Mutating a minibinder against a bacterial antibiotic biosynthesis monooxygenase

Target, antibiotic biosynthesis monooxygenase: MFVVIFRAKVRSVDSEYSKVAARLRELAMGQFGCVDFQAITEGNNEIALSYWPNEASILEWKSHSEHVLAQQLGRERWYESYSVQVAEIIHEYHVAC

Starting minibinder: NSEEEELEEFLEEMEEALRKAGKDPSEAMRYARESVEEFKEGKLSFLETLLDFMEILGKYKRQ

The predicted pose of the binder on its target:
Amino acid sequence: MFVVIFRAKVRSVDSEYSKVAARLRELAMGQFGCVDFQAITEGNNEIALSYWPNEASILEWKSHSEHVLAQQLGRERWYESYSVQVAEIIHEYHVAC
Amino acid sequence: NSEEEELEEFLEEMEEALRKAGKDPSEAMRYARESVEEFKEGKLSFLETLLDFMEILGKYKRQ
Repeated sequence: MFVVIFRAKVRSVDSEYSKVAARLRELAMGQFGCVDFQAITEGNNEIALSYWPNEASILEWKSHSEHVLAQQLGRERWYESYSVQVAEIIHEYHVAC
Repeated sequence: NSEEEELEEFLEEMEEALRKAGKDPSEAMRYARESVEEFKEGKLSFLETLLDFMEILGKYKRQ
């Protein structure tokens, strides 16, 4: 199991950002093999975690989603900065309370 | 214009990706070109058109 950790410092958010982000989440989960997704925003900081069964699925998703990110970067519109990390989950357990 | 050129480049990449996956690209490419026409008519933004392409590609790679 792999996690993609997206962290961004948000410059501004508009209705288009919200629609694009929601649609990207739907595509990742519905068609590209993302198995879980969580995101939180606190002030101008966004953290998004996506979970993937293998690196091949991440690479395919990244290759296509980069077209959307390249458009955003060319506009310098939504993010002041962002970073992406890909990590393999070595150990996991779940506690239901 | 440069947006139309970028859309055509994505269409070429999409067709190639489908062929490499062993899929017939004909139907996917027809729908993708319909989205390009909607973009040219001002009915879709550039980003909306790119997202349509990603949806079509994901759908037809899995069939």

All structures and binding outcomes here are predictions from a modeled interface, not measurements.

1. F10→K has an essentially neutral predicted effect. F10, on the binder's first helix, rests against target H67. Lysine keeps that contact and adds a hydrogen bond to the same histidine, while binder M54 picks up target L27. The long lysine chain can plausibly stand in for the ring in this setting, but it brings no advantage, so the starting design remains the current lead.

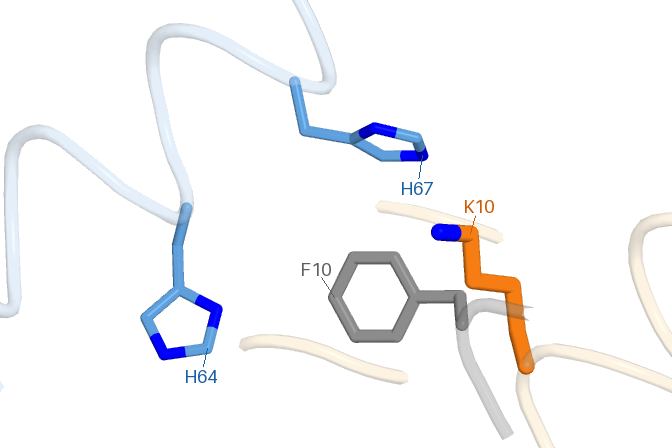
Binder F10→K near target H64 and H67, with the old side chain in gray, the new one in orange and target residues in blue. Dashes in these pictures mark polar contacts in a single prediction; the text goes by what most predictions agree on, which may be fewer bonds.

2. D52→R comes out about level with the current lead and is not kept. On binder helix 3, D52 forms a salt bridge with target R23, whereas arginine finds no lasting partner. Binder R62 also loses its hydrogen bond to the backbone of target Q31. Since even a charge reversal is tolerated, this salt bridge appears dispensable in the starting design.

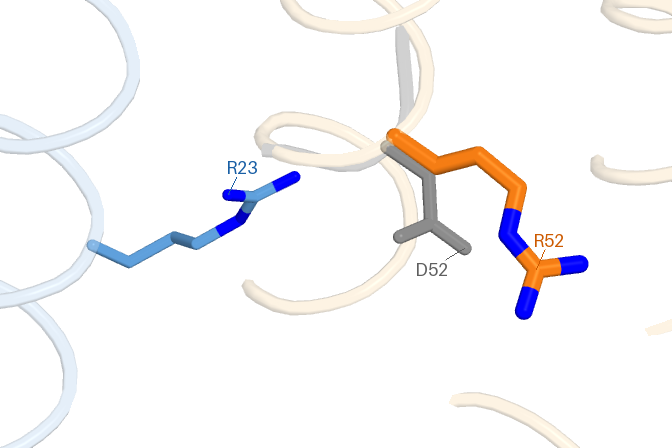
Binder D52→R beside target R23.

3. M54→H is far inferior by the score. Methionine reaches from helix 3 into a site formed by target L24, W61, H64 and S65. With histidine, the binder cannot be placed reliably on the target, so there are no new contacts to interpret. A likely reason is that a rigid, polar ring is a poor substitute for a flexible, nonpolar chain against leucine and tryptophan.

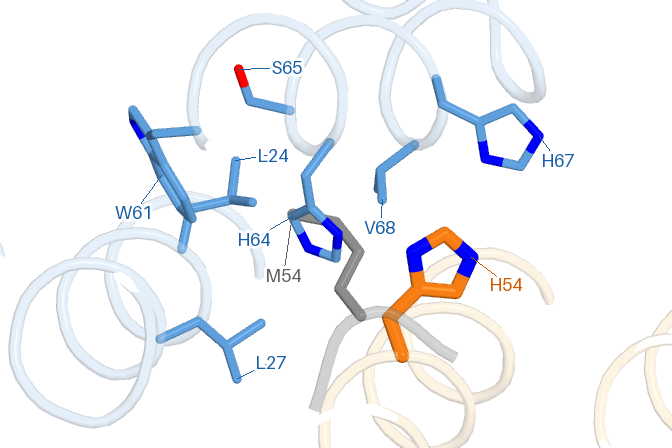
Binder M54→H among target L24, L27, W61, H64, S65, H67 and V68.

4. For M54→W, the predicted effect is strongly negative. Methionine's fit against target L24, W61, H64 and S65 again gives way to an uncertain binding mode. Tryptophan offers plenty of nonpolar surface, which suggests that hydrophobicity alone is not enough here and that the side chain also has to be slim or flexible.

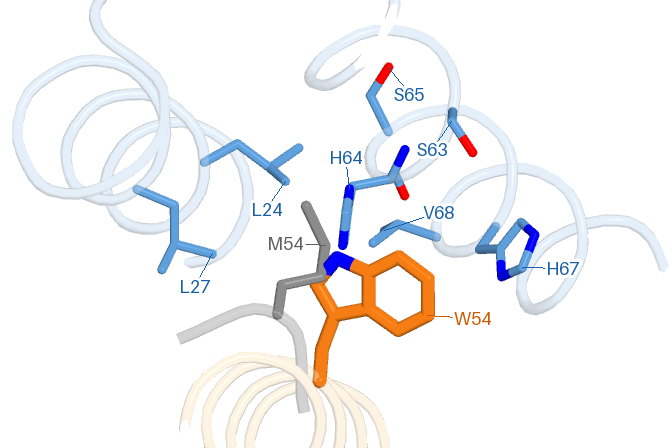
Binder M54→W with target L24, L27, S63, H64, S65, H67 and V68.

5. L51→W is inferior to the current lead by the score. L51 sits a helical turn from binder M54 and lies against target V20, R23 and L24. The tryptophan variant has no dependable docked arrangement. Its large ring may crowd the target helix that leucine fits against, though that is an inference from the old contacts alone.

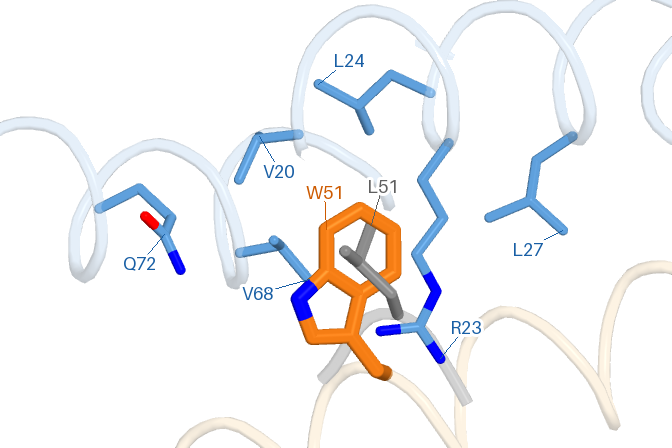
Binder L51→W with target V20, R23, L24, L27, V68 and Q72.

6. L47→F has a positive predicted effect, and this variant becomes the current lead. Near the start of helix 3, leucine touches target E16, Q71 and W78. Phenylalanine keeps Q71 and W78, leaves E16 and reaches V68 and Q72. The broader aromatic face probably fills the space by the valine and tryptophan more fully. Elsewhere, binder S45 gains a hydrogen bond to target E16 and binder L50 meets target Q71, while the backbone of binder K59 loses its bond to target Q31.

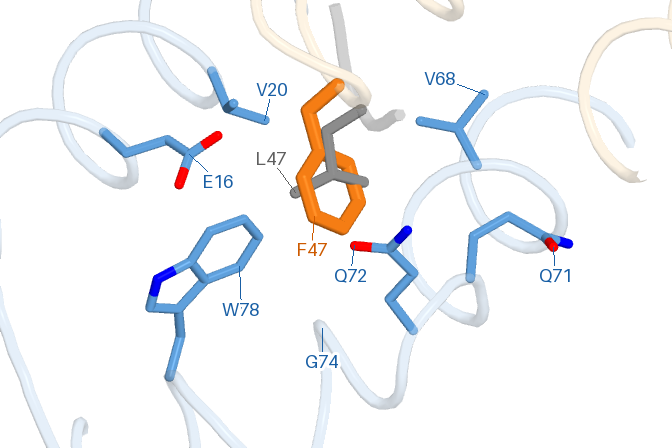
Binder L47→F among target E16, V20, V68, Q71, Q72, G74 and W78.

7. L51→R is far inferior by the score. Leucine's contacts with target V20, R23 and L24 have no trustworthy counterpart, because the variant does not settle into a clear position. Arginine would bring a positive charge to a largely nonpolar patch, right beside target R23. Together with the tryptophan result, this points to a preference for a moderately sized hydrophobic residue.

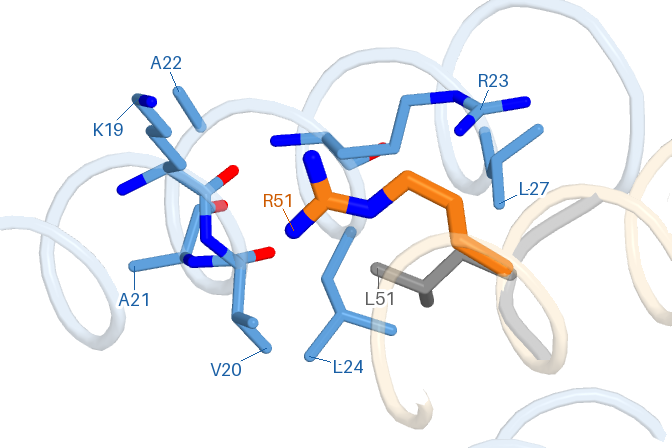
Binder L51→R laid onto the earlier design's pose, with target K19, V20, A21, A22, R23, L24 and L27.

8. The predicted effect of E55→M is negative. This helix 3 glutamate pairs with target R23 and leans on L27. Methionine keeps L27 and adds target Q31, but cannot form the salt bridge. The bridge from binder D52 to R23 goes too, as does the bond from binder S45 to target E16. New packing, including binder R62 against target F32, apparently does not repay these polar losses.

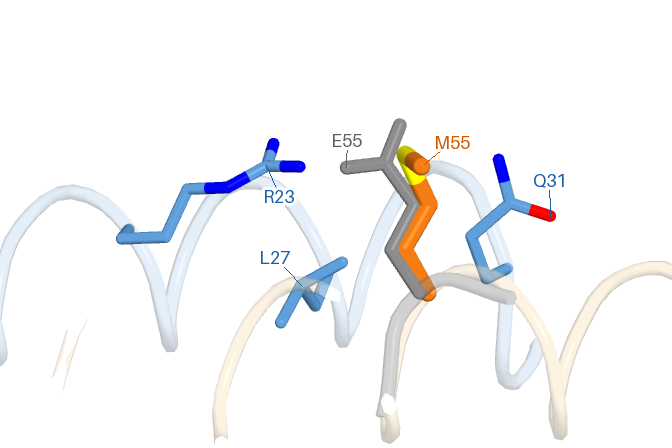
Binder E55→M near target R23, L27 and Q31.

9. F46→S has a large negative predicted effect. F46, at the beginning of helix 3, covers target Q71, and with serine the placement of the binder becomes uncertain. That modest contact hardly explains so large a drop. The ring may also support the binder's own fold or its neighbor F47, which a small hydroxyl side chain would do poorly.

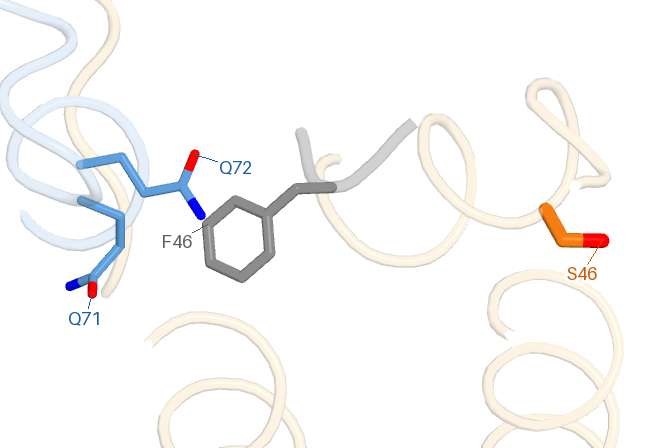
Binder F46→S superimposed on the earlier design's pose, with target Q71 and Q72.

10. E48→D is inferior by the score. In the current lead, this helix 3 glutamate only grazes target K19 and R23. The shorter aspartate makes a salt bridge with R23 and bonds to it through its own backbone. Other contacts appear as well, but binder L50 leaves target Q71 and binder R62 loses its bond to the backbone of target Q31. These mixed changes do not clearly explain the result, and they show that a new salt bridge need not improve a design.

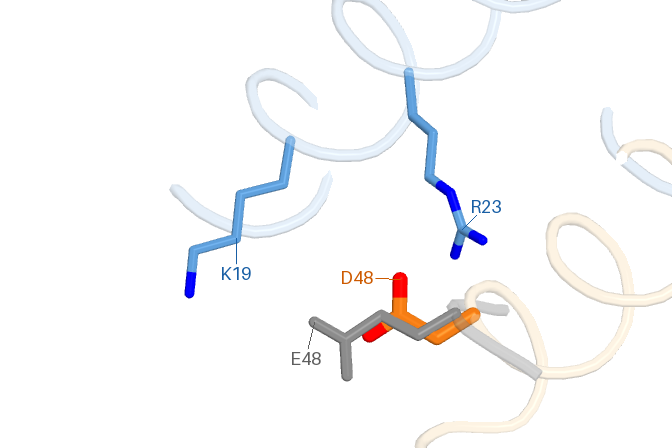
Binder E48→D beside target K19 and R23.

11. With M54→Q, the predicted effect is strongly negative. Glutamine is close to methionine in length and flexibility, yet no reliable complex replaces the packing against target L24, W61, H64 and S65. Burying its polar amide is probably costly. Taken with histidine and tryptophan, it suggests that this site needs both the shape and the nonpolar character of methionine.

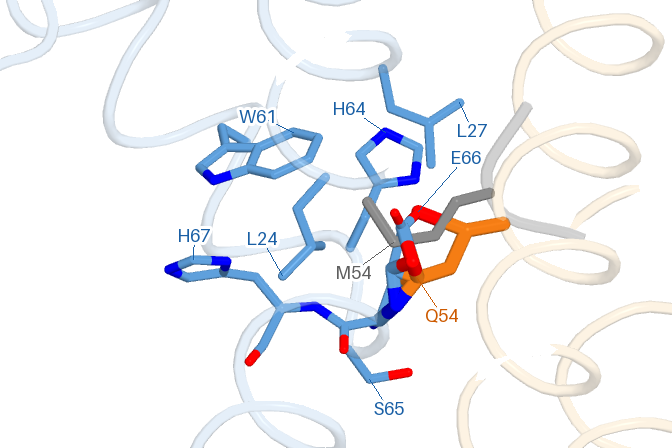
Binder M54→Q among target L24, L27, W61, H64, S65, E66 and H67.

12. By the score, F47→N is inferior to the current lead. The ring's contacts with target V68, Q71, Q72 and W78 are exchanged for hydrogen bonds to E16 and Q72 and some packing against V20. Asparagine finds polar partners, but they seem to be worth less than the coverage it gives up. Phenylalanine stays, having outperformed both a smaller nonpolar residue and a polar one.

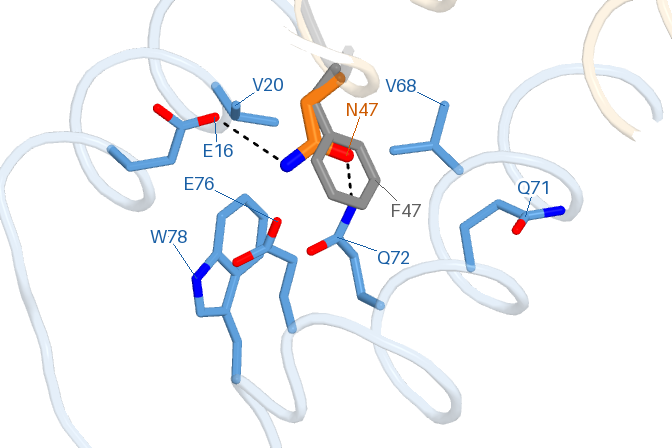
Binder F47→N with target E16, V20, V68, Q71, Q72, E76 and W78.

13. D52→L has a negative predicted effect. The salt bridge to target R23 disappears, and leucine makes no stable contact of its own. Binder F47 and L50 also lose target Q71, although other contacts form, such as a hydrogen bond from binder E6 to that residue. Arginine removes the same bridge without penalty in variant 2, so its loss is not a sufficient explanation. An unpartnered hydrophobic side chain, or the shift around F47, may account for the difference.

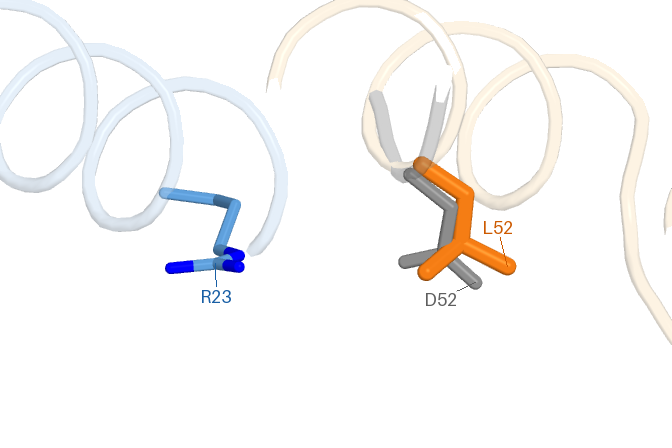
Binder D52→L next to target R23.

14. L57→Y is superior by the score and joins F47 in the current lead. Toward the end of helix 3, leucine contacts only target H64. Tyrosine retains H64, extends to target F32 and E60, and forms a hydrogen bond with E60. A ring tipped with a hydroxyl seems well suited to this mix of aromatic and acidic neighbors. Binder K61 also packs against E60, and binder F10 gains contact with target Q71 as binder L50 loses it.

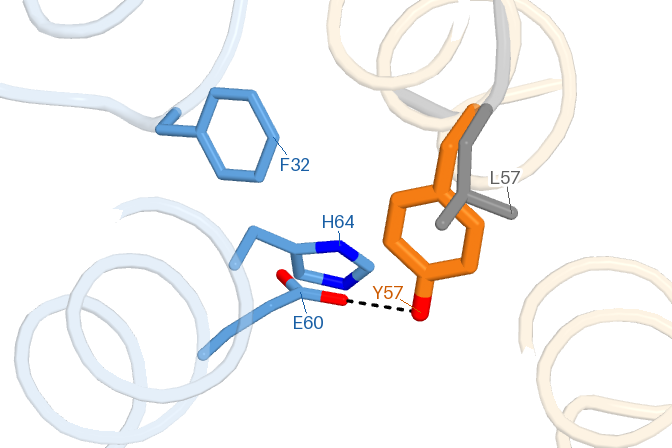
Binder L57→Y near target F32, E60 and H64.

15. For S45→Y, the predicted effect is sharply negative. Serine, in the loop just before helix 3, hydrogen-bonds to target E16, which tyrosine scarcely reaches. Target R75 also loses its salt bridges with binder E3 and E6 and its packing with binder F46, while E6 and F46 move to target Q72. The bulky ring may be displacing this end of the binder, so that the cost spreads beyond the mutated position.

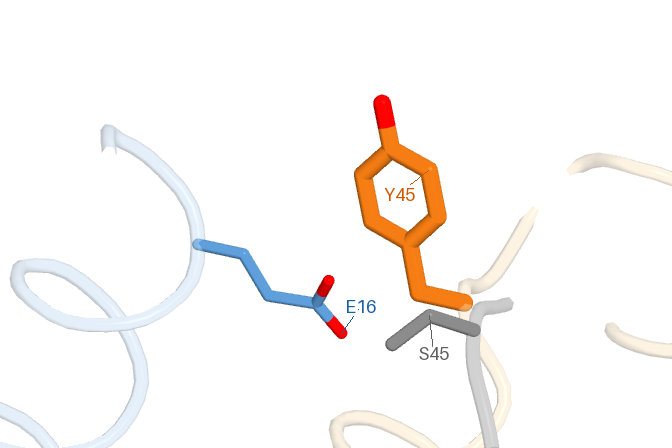
Binder S45→Y beside target E16.

16. E48→Q has a positive predicted effect and is carried into the current lead with F47 and Y57. By this stage, the backbone of binder E48 hydrogen-bonds to target R23. Glutamine preserves that bond and adds a side-chain hydrogen bond to R23, while binder F10 loses target Q71. Given the aspartate result, a neutral amide seems preferable to an acid here, perhaps because it engages R23 without adding to the negative charge of binder D52 and E55.

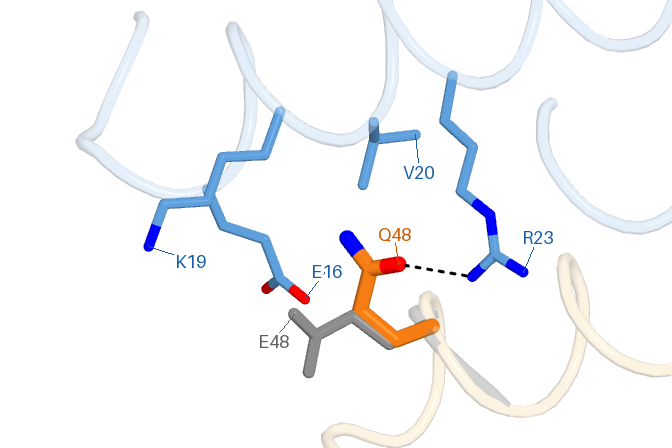
Binder E48→Q with target E16, K19, V20 and R23.

17. F10→K, made on the current lead, is far inferior by the score. Lysine still lies against target H67, as phenylalanine does, but lacks the hydrogen bond seen in variant 1. Although binder L50 gains contact with H67, binder E13 loses its bond to it, and binder Y57 loses both its packing on target F32 and its bond to target E60. A mutation that is neutral in the starting design may be costly here because it disturbs contacts acquired since.

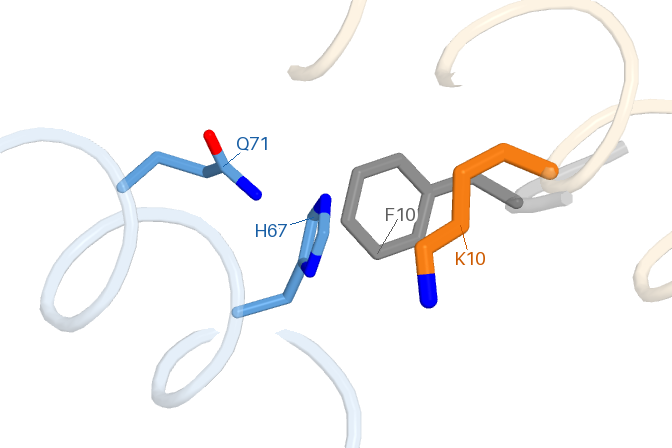
Binder F10→K near target H67 and Q71.

18. S45→Y, now alongside Q48, again has a strongly negative predicted effect and is dropped. Serine bonds to target E16 in the current lead, whereas this variant yields no convincing bound position. Seeing the penalty in both backgrounds supports the idea that this loop position suits a small hydrogen-bonding residue better than a large ring.

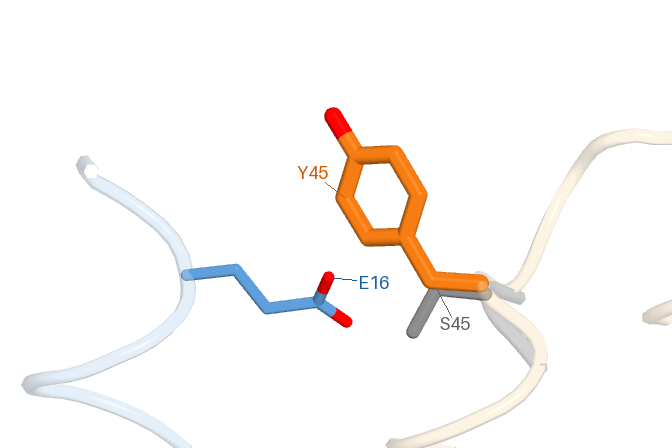
Binder S45→Y overlaid on the earlier design's pose, with target E16.

The best design overall combines L47→F, E48→Q and L57→Y. It is far superior to the starting design by the score, and its interface is predicted with confidence.

Final sequence: NSEEEELEEFLEEMEEALRKAGKDPSEAMRYARESVEEFKEGKLSFFQTLLDFMEIYGKYKRQ

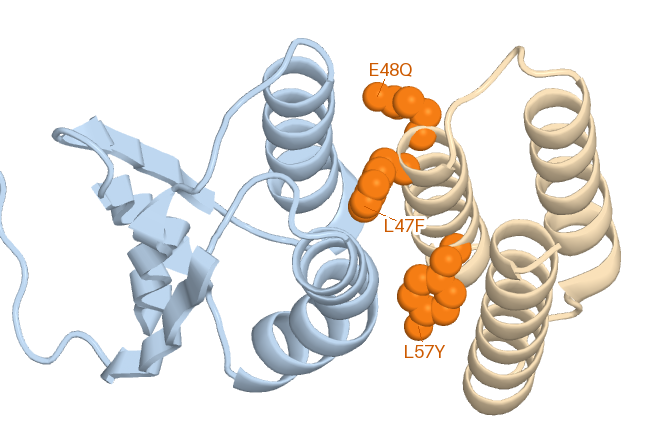
The whole final complex, with the target in pale blue, the binder in pale orange and the side chains that differ from the start as orange spheres.

For this target, the predictions favor a binder that presents a closely fitted nonpolar face on helix 3. At its center they favor methionine at 54, against target L24, W61, H64 and S65, and leucine at 51, against target V20, R23, L24 and L27. Aromatic residues do well toward the ends: binder F46 by target Q71 and R75, binder F47 by target V68 and W78, and binder Y57 by target F32 and H64, with its hydroxyl available to target E60.

Around that face, the models favor specific polar partners. Target R23 is best met by a neutral amide at binder position 48 and glutamate at 55, while the case for aspartate at 52 is less clear. Binder S45 serves target E16, and binder F10 and E13 meet target H67. The final model also pairs binder E3 and E6 with target R75, binder K61 with target E60, and binder K59 and R62 with target Q31, though no variant tests those positions directly.

The predictions argue against bulky or polar replacements at binder positions 51 and 54, small polar residues at 46 and 47, tyrosine at 45, aspartate at 48, and hydrophobic replacements for the acids at 52 and 55. They also favor keeping phenylalanine at 10, where lysine is tolerated in the starting design but heavily penalized in the improved one.